The target was the small subunit of exodeoxyribonuclease 7 from Actinomycetes. Its binding site combined a helical surface of hydrophobic and charged side chains with neighbouring loops.

Target sequence: MNNPDVIGAGTGENAFTPVEGMSYEQARDELIEIVRILELGQMPLDESLKYWERGEALAKRCEEHLAGARQRIEKALGEAED

Starting antibody Fv: VH: EVQLVESGGGLIQPGGSLRLSCVVSGFDISSLPLSWIRQAPGKGLEWVSVILLPSFIKYADSVKGRFTISRDSSQNTLYLQMNSLRAEDTAVYYCARFFSLPVAWGQGTLVTVSS VL: DIQMTQSPSPLSASVGDRVTITCQASQDISNYLNWYQQKPGKAPKLLIHDATSLQAGVPSRFSGSGSGTDFTFTISSLQPEDIATYYCQQLNTFTLTFGGGTKVEIK

In silico complex, binder last:
């Protein structure tokens, strides 16, 4: 097995998978983990900022999903009123 | 479903090297802290190493300079490269995920270091 | 590193007995402590997380208490299937130290 893409020795400074393809549940579950890691407060500032930025991206992804769900509910309620 | 499966254990002489693998499924290893834990026969659990980020890796003092933890995101696999093995490294080695629920452990792989 | 001192080890008890195991951390770990059950030849199984929270599917006879440095794990009525070794683990730091373990046997 070749090791072309080992995260610890990997291809870039940010090892995180982009959030754009994540489902609501995937983003929520990772966000919960990120919050727990940050609550420990056991990382240097630079590493903590990487996790904080990740958490912010995950939260935004969750908000995007919730906004879409709200639009579907509002459409359904509008149709029911007709 | 979260699963972790270790492999690569075996019998090796002192001073030898082995690489352990832990194939994970049900989650993406790029975003999760992952750990190696070991247990010598008849003994307790001992933390070995953890990886969070390329710049944030920790090792137990007993293995520093000899063991290297790494990940391969394309294979969703965690590795432990073990060099300069000693008899006291004989143990079942587990990979594990602790900071998300449910906590997940692999089944373990046995490393025996003896003449 | 945070040292986890676990007692007693070993422990013998009769079926139906209340069993109590303690862990003491060398420094404040808030509630960042898990309890595990390990049977021979198996990986550890999570019973209690965050010091007091019962993991889903775990029988209610298991409980945890404490915070800071002193933690207690209790089996309210020991059953034959509870023969195992029990471990505490601190998760306050990323150097995830374990207690020495308590082997529970039926006498």
């Amino acid at each position: 097995m070749n090791n072309p893409d080992v995260i610890g020795a990997g291809t870039g400074e940010n090892a995180f998978t982009p959030v754009e393809g994540m489902s609501y549940e995937q983003a929520r579950d990772e966000l919960i983990e990120i919050v727990r890691i940050l609550e420990l407060g056991q990382m240097p500032l630079d590493e903590s900022l990487k996790y904080w930025e990740r958490g912010e991206a995950l939260a935004k992804r969750c908000e995007e999903h919730l906004a879409g769900a709200r639009q579907r509910i509002e459409k359904a309620l509008g149709e029911a009123e007709d | 479903e979260v699963q972790l499966v270790e492999s690569g254990g075996g019998l090796i002489q002192p001073g030898g090297s082995l690489r352990l693998s832990c194939v994970v499924s049900g989650f993406d290893i790029s975003s999760l802290p992952l750990s190696w834990i070991r247990q010598a026969p008849g003994k307790g659990l001992e933390w070995v190493s953890v990886i969070l980020l390329p710049s944030f890796i920790k090792y137990a003092d007993s293995v520093k300079g000899r063991f290297t933890i790494s990940r391969d995101s394309s294979q969703n696999t965690l590795y432990l490269q073990m060099n300069s093995l000693r008899a006291e490294d004989t143990a079942v080695y587990y990979c594990a995920r602790f900071f998300s629920l449910p906590v997940a452990w692999g089944q373990g792989t046995l490393v025996t270091v003896s003449s | 590193d945070i040292q986890m001192t676990q007692s007693p080890s070993p422990l013998s008890a009769s079926v139906g007995d209340r069993v109590t195991i303690t862990c003491q951390a060398s420094q404040d770990i808030s509630n960042y402590l898990n309890w595990y059950q390990q049977k021979p030849g198996k990986a550890p199984k999570l019973l209690i997380h965050d010091a007091t929270s019962l993991q889903a599917g775990v029988p209610s006879r298991f409980s945890g208490s404490g915070s800071g440095t002193d933690f207690t794990f209790t089996i309210s009525s020991l059953q034959p299937e509870d023969i195992a070794t029990y471990y505490c683990q601190q998760l306050n730091t990323f150097t995830l130290t374990f207690g020495g373990g308590t082997k529970v046997e039926i006498k």

Every structure and effect described here came from computational prediction, not measurement. Numbering is sequential along each chain. Antibody residues are labelled heavy or light, and unlabelled residues belong to the target. Each design was built on, and compared with, the best so far, called the incumbent.

The first design combined heavy D28Q, S31Y and P54M. In the starting antibody, heavy D28 hydrogen-bonded to T17, heavy S31 lay against F16 and E30, and heavy P54 grazed I7 and G8. Predicted binding showed a large gain, making this the incumbent. In a shifted pose, the tyrosine packed against A15, F16 and E30 and hydrogen-bonded to T17, E30, R54 and Y51. The methionine reached E13, while the glutamine only brushed T17. The tyrosine's reach plausibly helped, but the changes shared the credit.

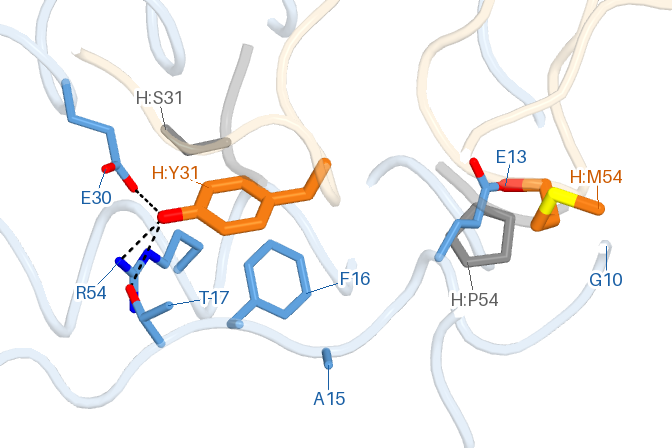
Heavy S31Y and P54M near E13, F16, T17 and E30, with old side chains gray, new ones orange and target residues blue. Here and below, any dashes link polar atoms that lie close in one sampled model; the description keeps to bonds found in a majority of the models.

Heavy S30D and Y31F came with light D50K, altering a hydrogen bond to the A15 backbone, the tyrosine's network and a salt bridge with R36. Predicted affinity decreased sharply. Phenylalanine kept some packing but lost the bonds to T17, E30 and R54, the aspartate barely reached A15, and lysine found no steady partner. Replacing an acid with a base near R36 may have contributed.

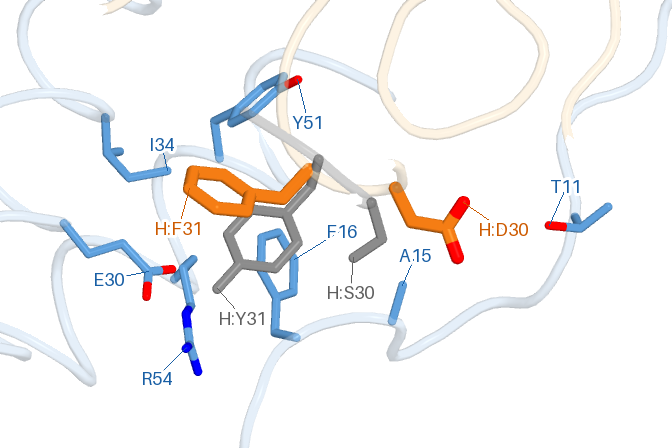
Heavy Y31F and S30D near A15, F16, E30 and R54.

Heavy I57W enlarged a CDR-H2 residue with no steady target contact. Modelled engagement faded greatly. Tryptophan reached N3 and V6, but heavy R97 lost its salt bridge with E33, apparently a poor trade.

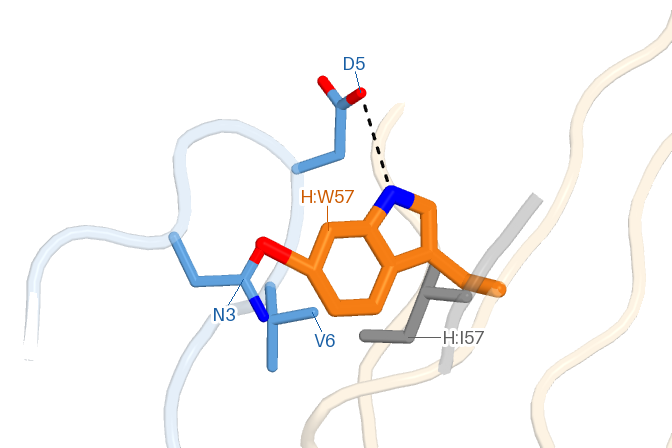
Heavy I57W near N3, D5 and V6.

Heavy L32A and R97F were paired with light F94Y. The leucine had packed against E30 and E33, the arginine had bridged to E33, and the phenylalanine had covered I37, L40 and Q42. Predicted binding suffered a large loss. No reliable pose emerged, leaving the cause uncertain.

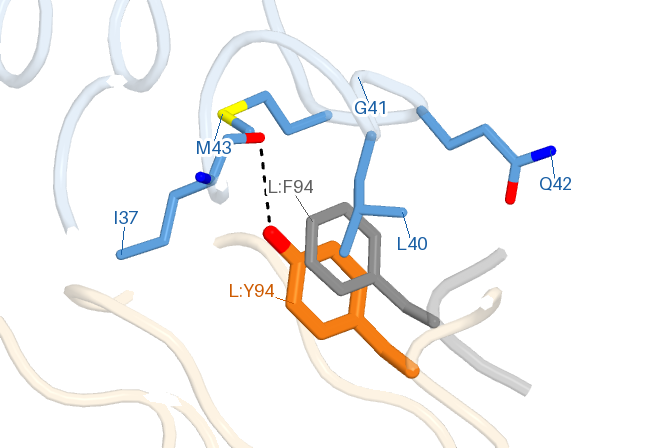
Light F94Y near I37, L40 and Q42.

Heavy Y31S and S55G shortened the tyrosine beside F16 and the serine bonded to E47. Computed affinity fell steeply. The complex could not be modelled confidently, so neither change could be singled out.

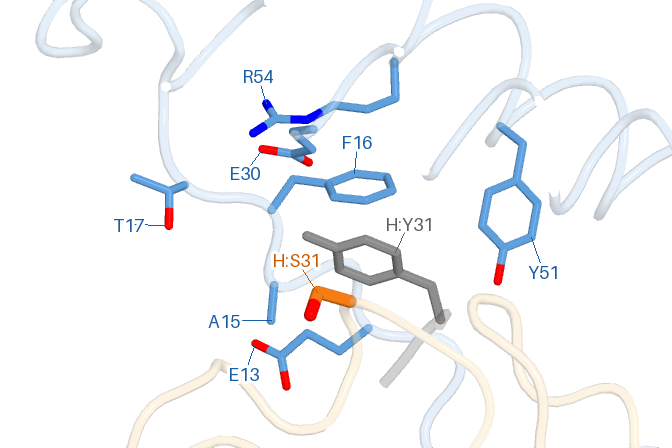
Heavy Y31S near F16, T17, E30 and R54.

Heavy S30D and Y31Q replaced the CDR-H1 pair that held A15, F16 and T17. Predicted engagement weakened greatly. Again, there was no dependable structure to explain why.

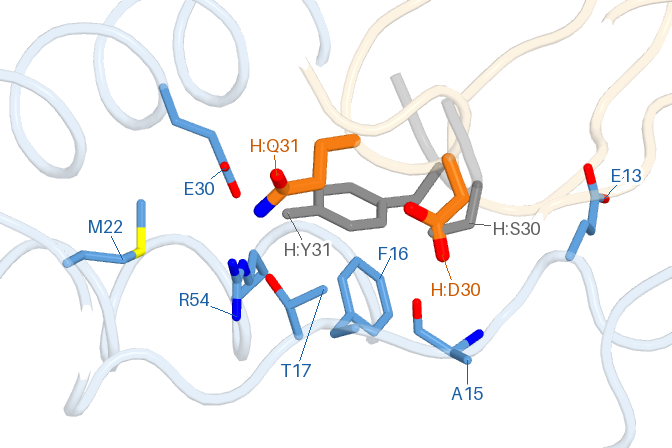
Heavy Y31Q and S30D, laid onto the earlier design's pose, near A15, F16 and T17.

Heavy F56V shrank a ring resting on Q42, M43 and P44. Predicted binding was at parity, and the incumbent stayed. Valine packed against M43 and E47, suggesting that a smaller hydrophobic group sufficed.

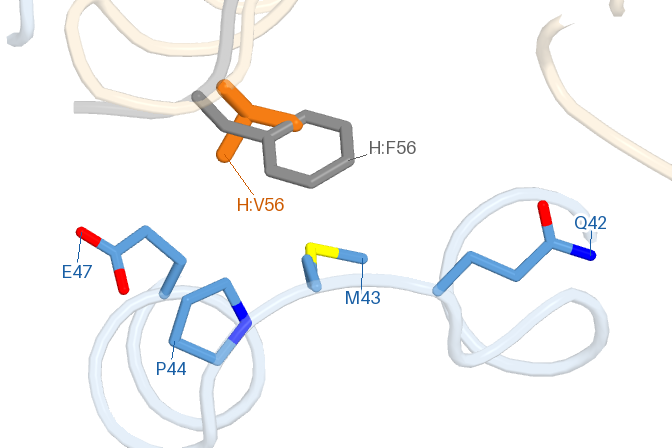
Heavy F56V near Q42, M43, P44 and E47.

Next came heavy L32F, P33T and L53I. The original residues touched, respectively, E30 and E33; I37; and N14, E47, K50 and Y51. Modelled affinity decreased greatly. The pose moved, with phenylalanine against D29 and E33, threonine bonded to E33, and isoleucine among E30, I34, I37 and Y51. These contacts apparently did not compensate for loosening CDR-H1's hold on A15 and F16.

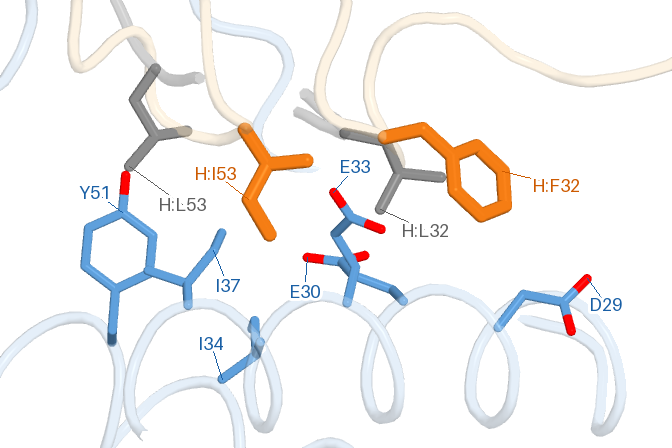
Heavy L53I and L32F near E33, I34, I37 and Y51, with the old binder laid onto the new pose.

Heavy S55K joined light L91V and N92F. The serine had bonded to E47, the leucine had grazed L40, and the asparagine had made a backbone hydrogen bond with Q42. Computed engagement faded markedly. In a shifted pose, all three replacements made only glancing contact, and lysine formed no salt bridge with E47. Losing both hydrogen bonds and the heavy R97 bridge to E33 probably mattered.

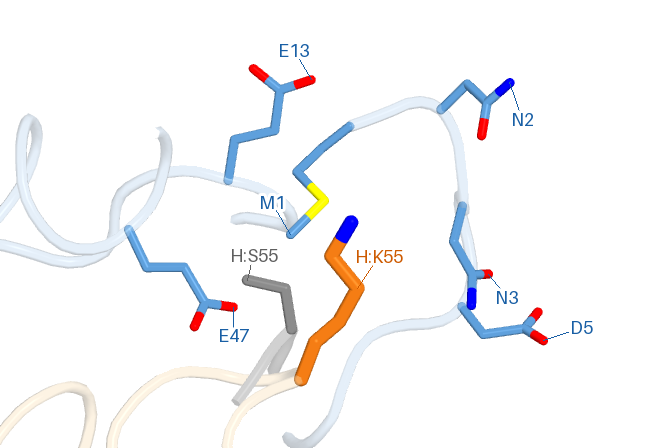
Heavy S55K near N2 and E47.

Heavy S30D and M54P changed the serine bonded to A15 and the methionine lying against E13. Predicted binding showed a clear gain, and this became the incumbent. The restored proline made no steady contact. As the pose shifted, aspartate packed against F16 and T17 and bonded to both the backbone and side chain of T17. That grip may have outweighed its proximity to the like-charged E30 and the loss of heavy Y31's bonds to E30 and R54. The earlier setbacks with heavy S30D had both also replaced that tyrosine.

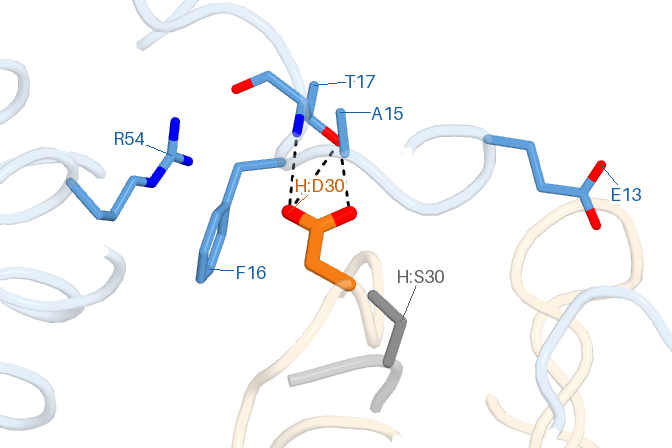
Heavy S30D near F16, T17 and R54.

Heavy L32G and L52I accompanied light F94L, at residues touching E30 and E33; Y51; and I37, L40 and Q42. Expected affinity dropped sharply. The pose shifted and isoleucine retained Y51, but glycine hardly touched the target and the new leucine missed I37. Reduced packing was a plausible cause.

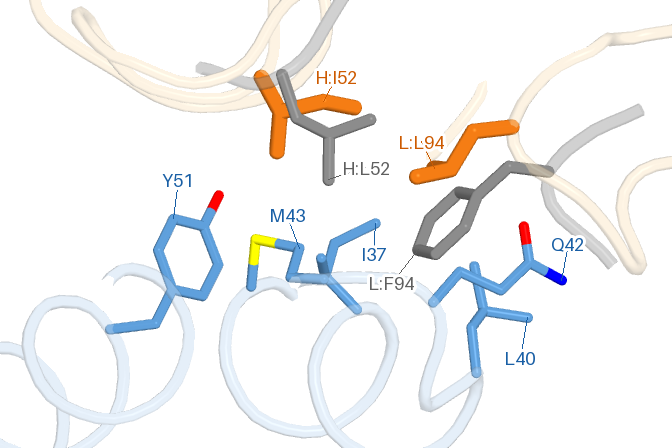
Light F94L and heavy L52I near I37, L40, Q42 and Y51.

Heavy Y31W, L32R and F56M replaced residues contacting N14, F16 and Y51; E30 and E33; and Q42, M43 and P44. Modelled engagement weakened greatly. Tryptophan spread onto I34 and I37, arginine bridged to E33, and methionine retained M43 and P44. However, heavy D30 lost its F16 packing and its bonds to T17, which may have cost more than the additions supplied.

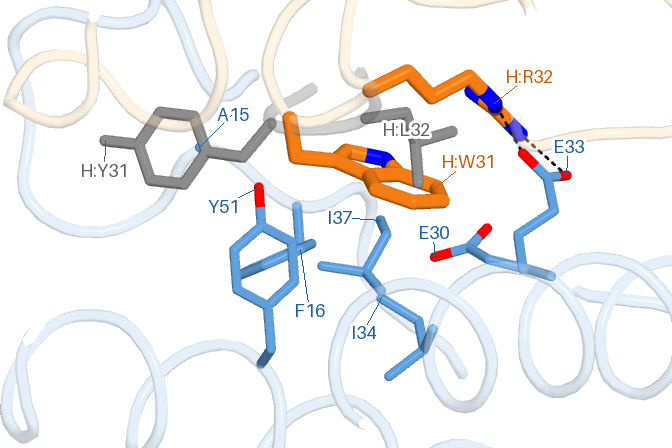
Heavy Y31W and L32R near F16, E33, I34 and I37.

Heavy Y31S and I57T changed the tyrosine against N14, F16 and Y51 and an isoleucine without steady contacts. Predicted binding showed a large loss. Serine bonded to A15 and Y51 and touched F16, while threonine stayed clear of the target. Indirect losses, including the heavy R97 bridge to E33, may have been responsible.

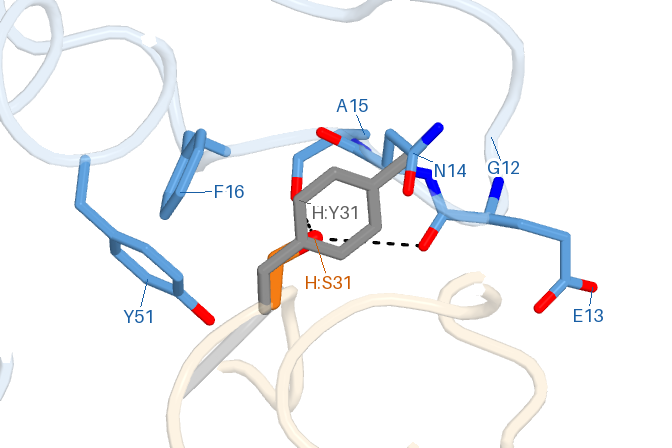
Heavy Y31S near A15, F16 and Y51.

Heavy Q28T and D30H altered the glutamine brushing T17 and the aspartate gripping it. Computed affinity decreased greatly. Threonine also only brushed T17. Histidine kept F16 and one bond to T17 but lacked the backbone bond, for which a carboxylate was perhaps the better acceptor.

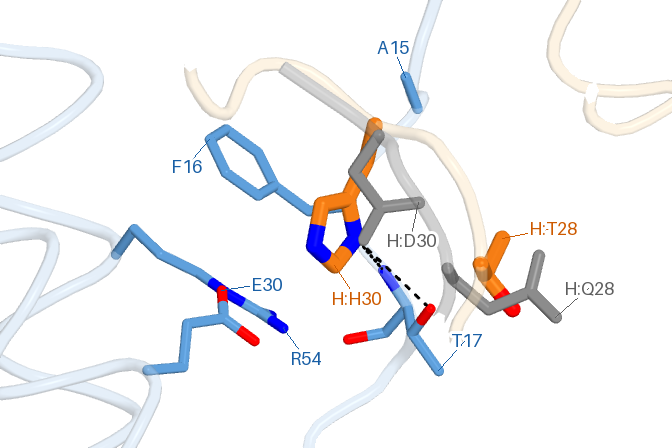
Heavy D30H and Q28T near F16 and T17.

Heavy Q28D alone returned the position at the edge of T17 to its starting residue. Predicted engagement faded sharply. The aspartate packed against and bonded to T17, yet heavy D30 lost its packing there. The two nearby acids may have repelled each other or competed for T17.

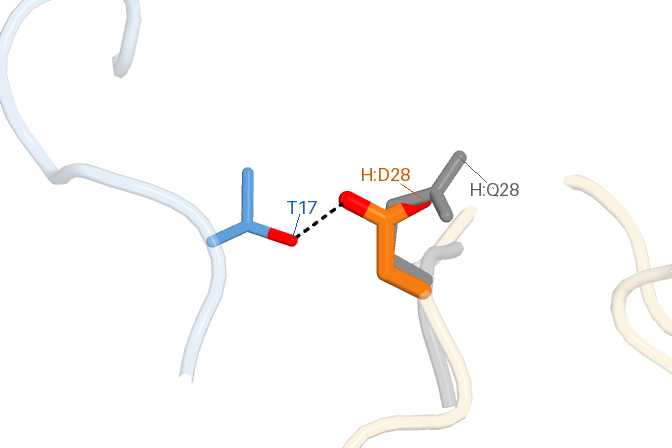
Heavy Q28D beside T17.

Light N92R lengthened the CDR-L3 residue that made a backbone bond with Q42. Predicted binding registered a clear gain, giving a new incumbent. Arginine bonded to the L40 backbone, light Y32 packed against L40, and heavy F99 exchanged packing on R36 for a backbone bond. The long hydrogen-bond donor probably suited an available carbonyl near the helix end.

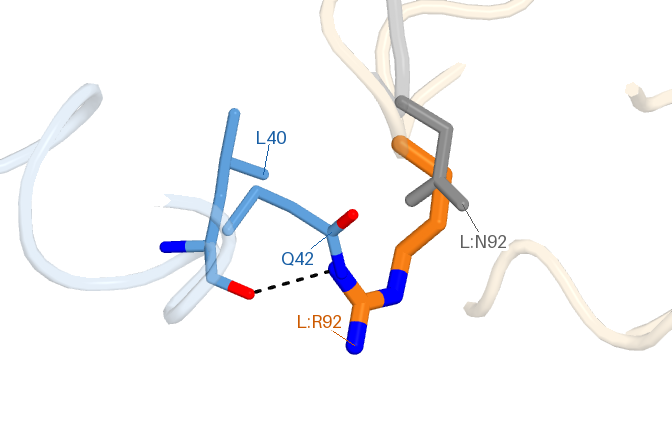
Light N92R near L40 and Q42.

Heavy Y31E replaced a ring that now packed against I7 and F16, at a residue bonded to N14 and Y51. Modelled affinity was maintained, and the incumbent stayed. Glutamate packed against A15 and made backbone bonds with A15 and Y51, suggesting that an aromatic ring was dispensable in this setting.

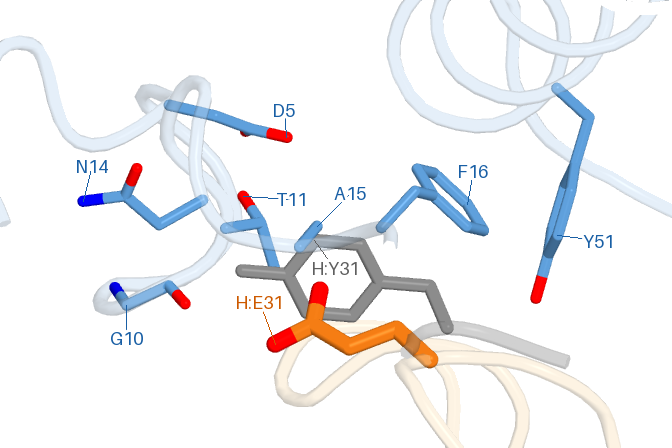
Heavy Y31E near N14, A15, F16 and Y51.

Light Y32N shrank the CDR-L1 residue resting on L40. Predicted engagement remained steady, and the change was not kept. Asparagine scarcely reached L40 and heavy F99 lost its bond to R36, so those contacts seemingly contributed little.

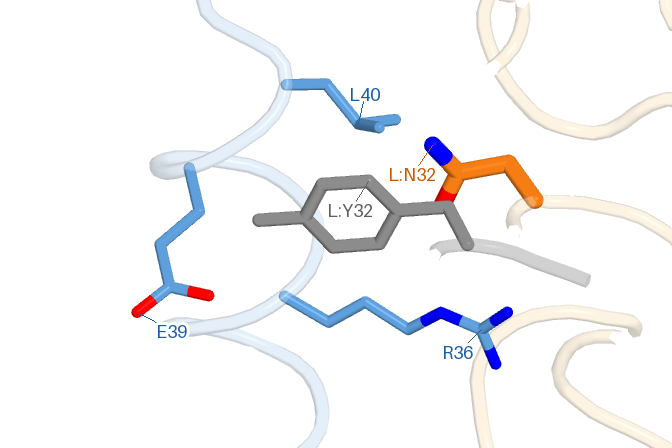
Light Y32N near R36, E39 and L40.

The best design carried heavy D28Q, S30D and S31Y with light N92R. It had a confidently modelled interface and far better predicted binding than the start.

Final antibody Fv: VH: EVQLVESGGGLIQPGGSLRLSCVVSGFQIDYLPLSWIRQAPGKGLEWVSVILLPSFIKYADSVKGRFTISRDSSQNTLYLQMNSLRAEDTAVYYCARFFSLPVAWGQGTLVTVSS VL: DIQMTQSPSPLSASVGDRVTITCQASQDISNYLNWYQQKPGKAPKLLIHDATSLQAGVPSRFSGSGSGTDFTFTISSLQPEDIATYYCQQLRTFTLTFGGGTKVEIK

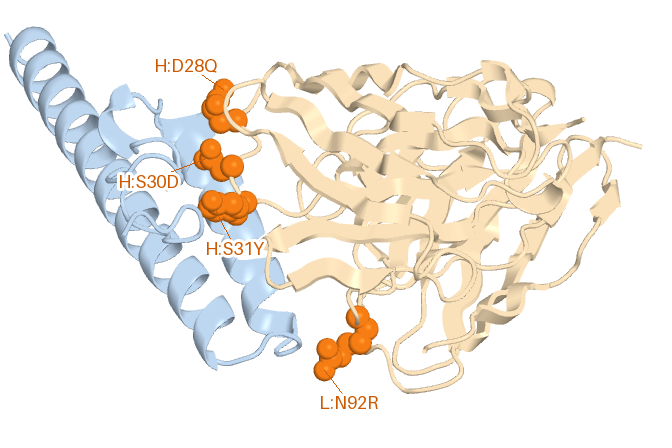
The final complex, with the target pale blue, the binder pale orange and side chains differing from the start as orange spheres.

Overall, the predictions favored aspartate at heavy 30, bonding to T17 and bridging to R54, with neutral glutamine at heavy 28. Tyrosine or glutamate served at heavy 31, both keeping a backbone bond to Y51. Arginine at light 92 suited the L40 backbone.

The best design also retained hydrophobic coverage of I37 and L40 by heavy P33, heavy F99 and light F94, and of Y51 by heavy L52 and L53. Heavy L32 packed against E30 and E33, heavy R97 paired with E33, light D50 with R36, and heavy S55 bonded to E47. Support for these residues was less direct, since none was changed alone.

Heavy 56 and light 32 tolerated smaller side chains. The predictions disfavored a second aspartate at heavy 28, tryptophan at heavy 57, and new contacts gained at the expense of the T17 grip or the heavy R97 salt bridge.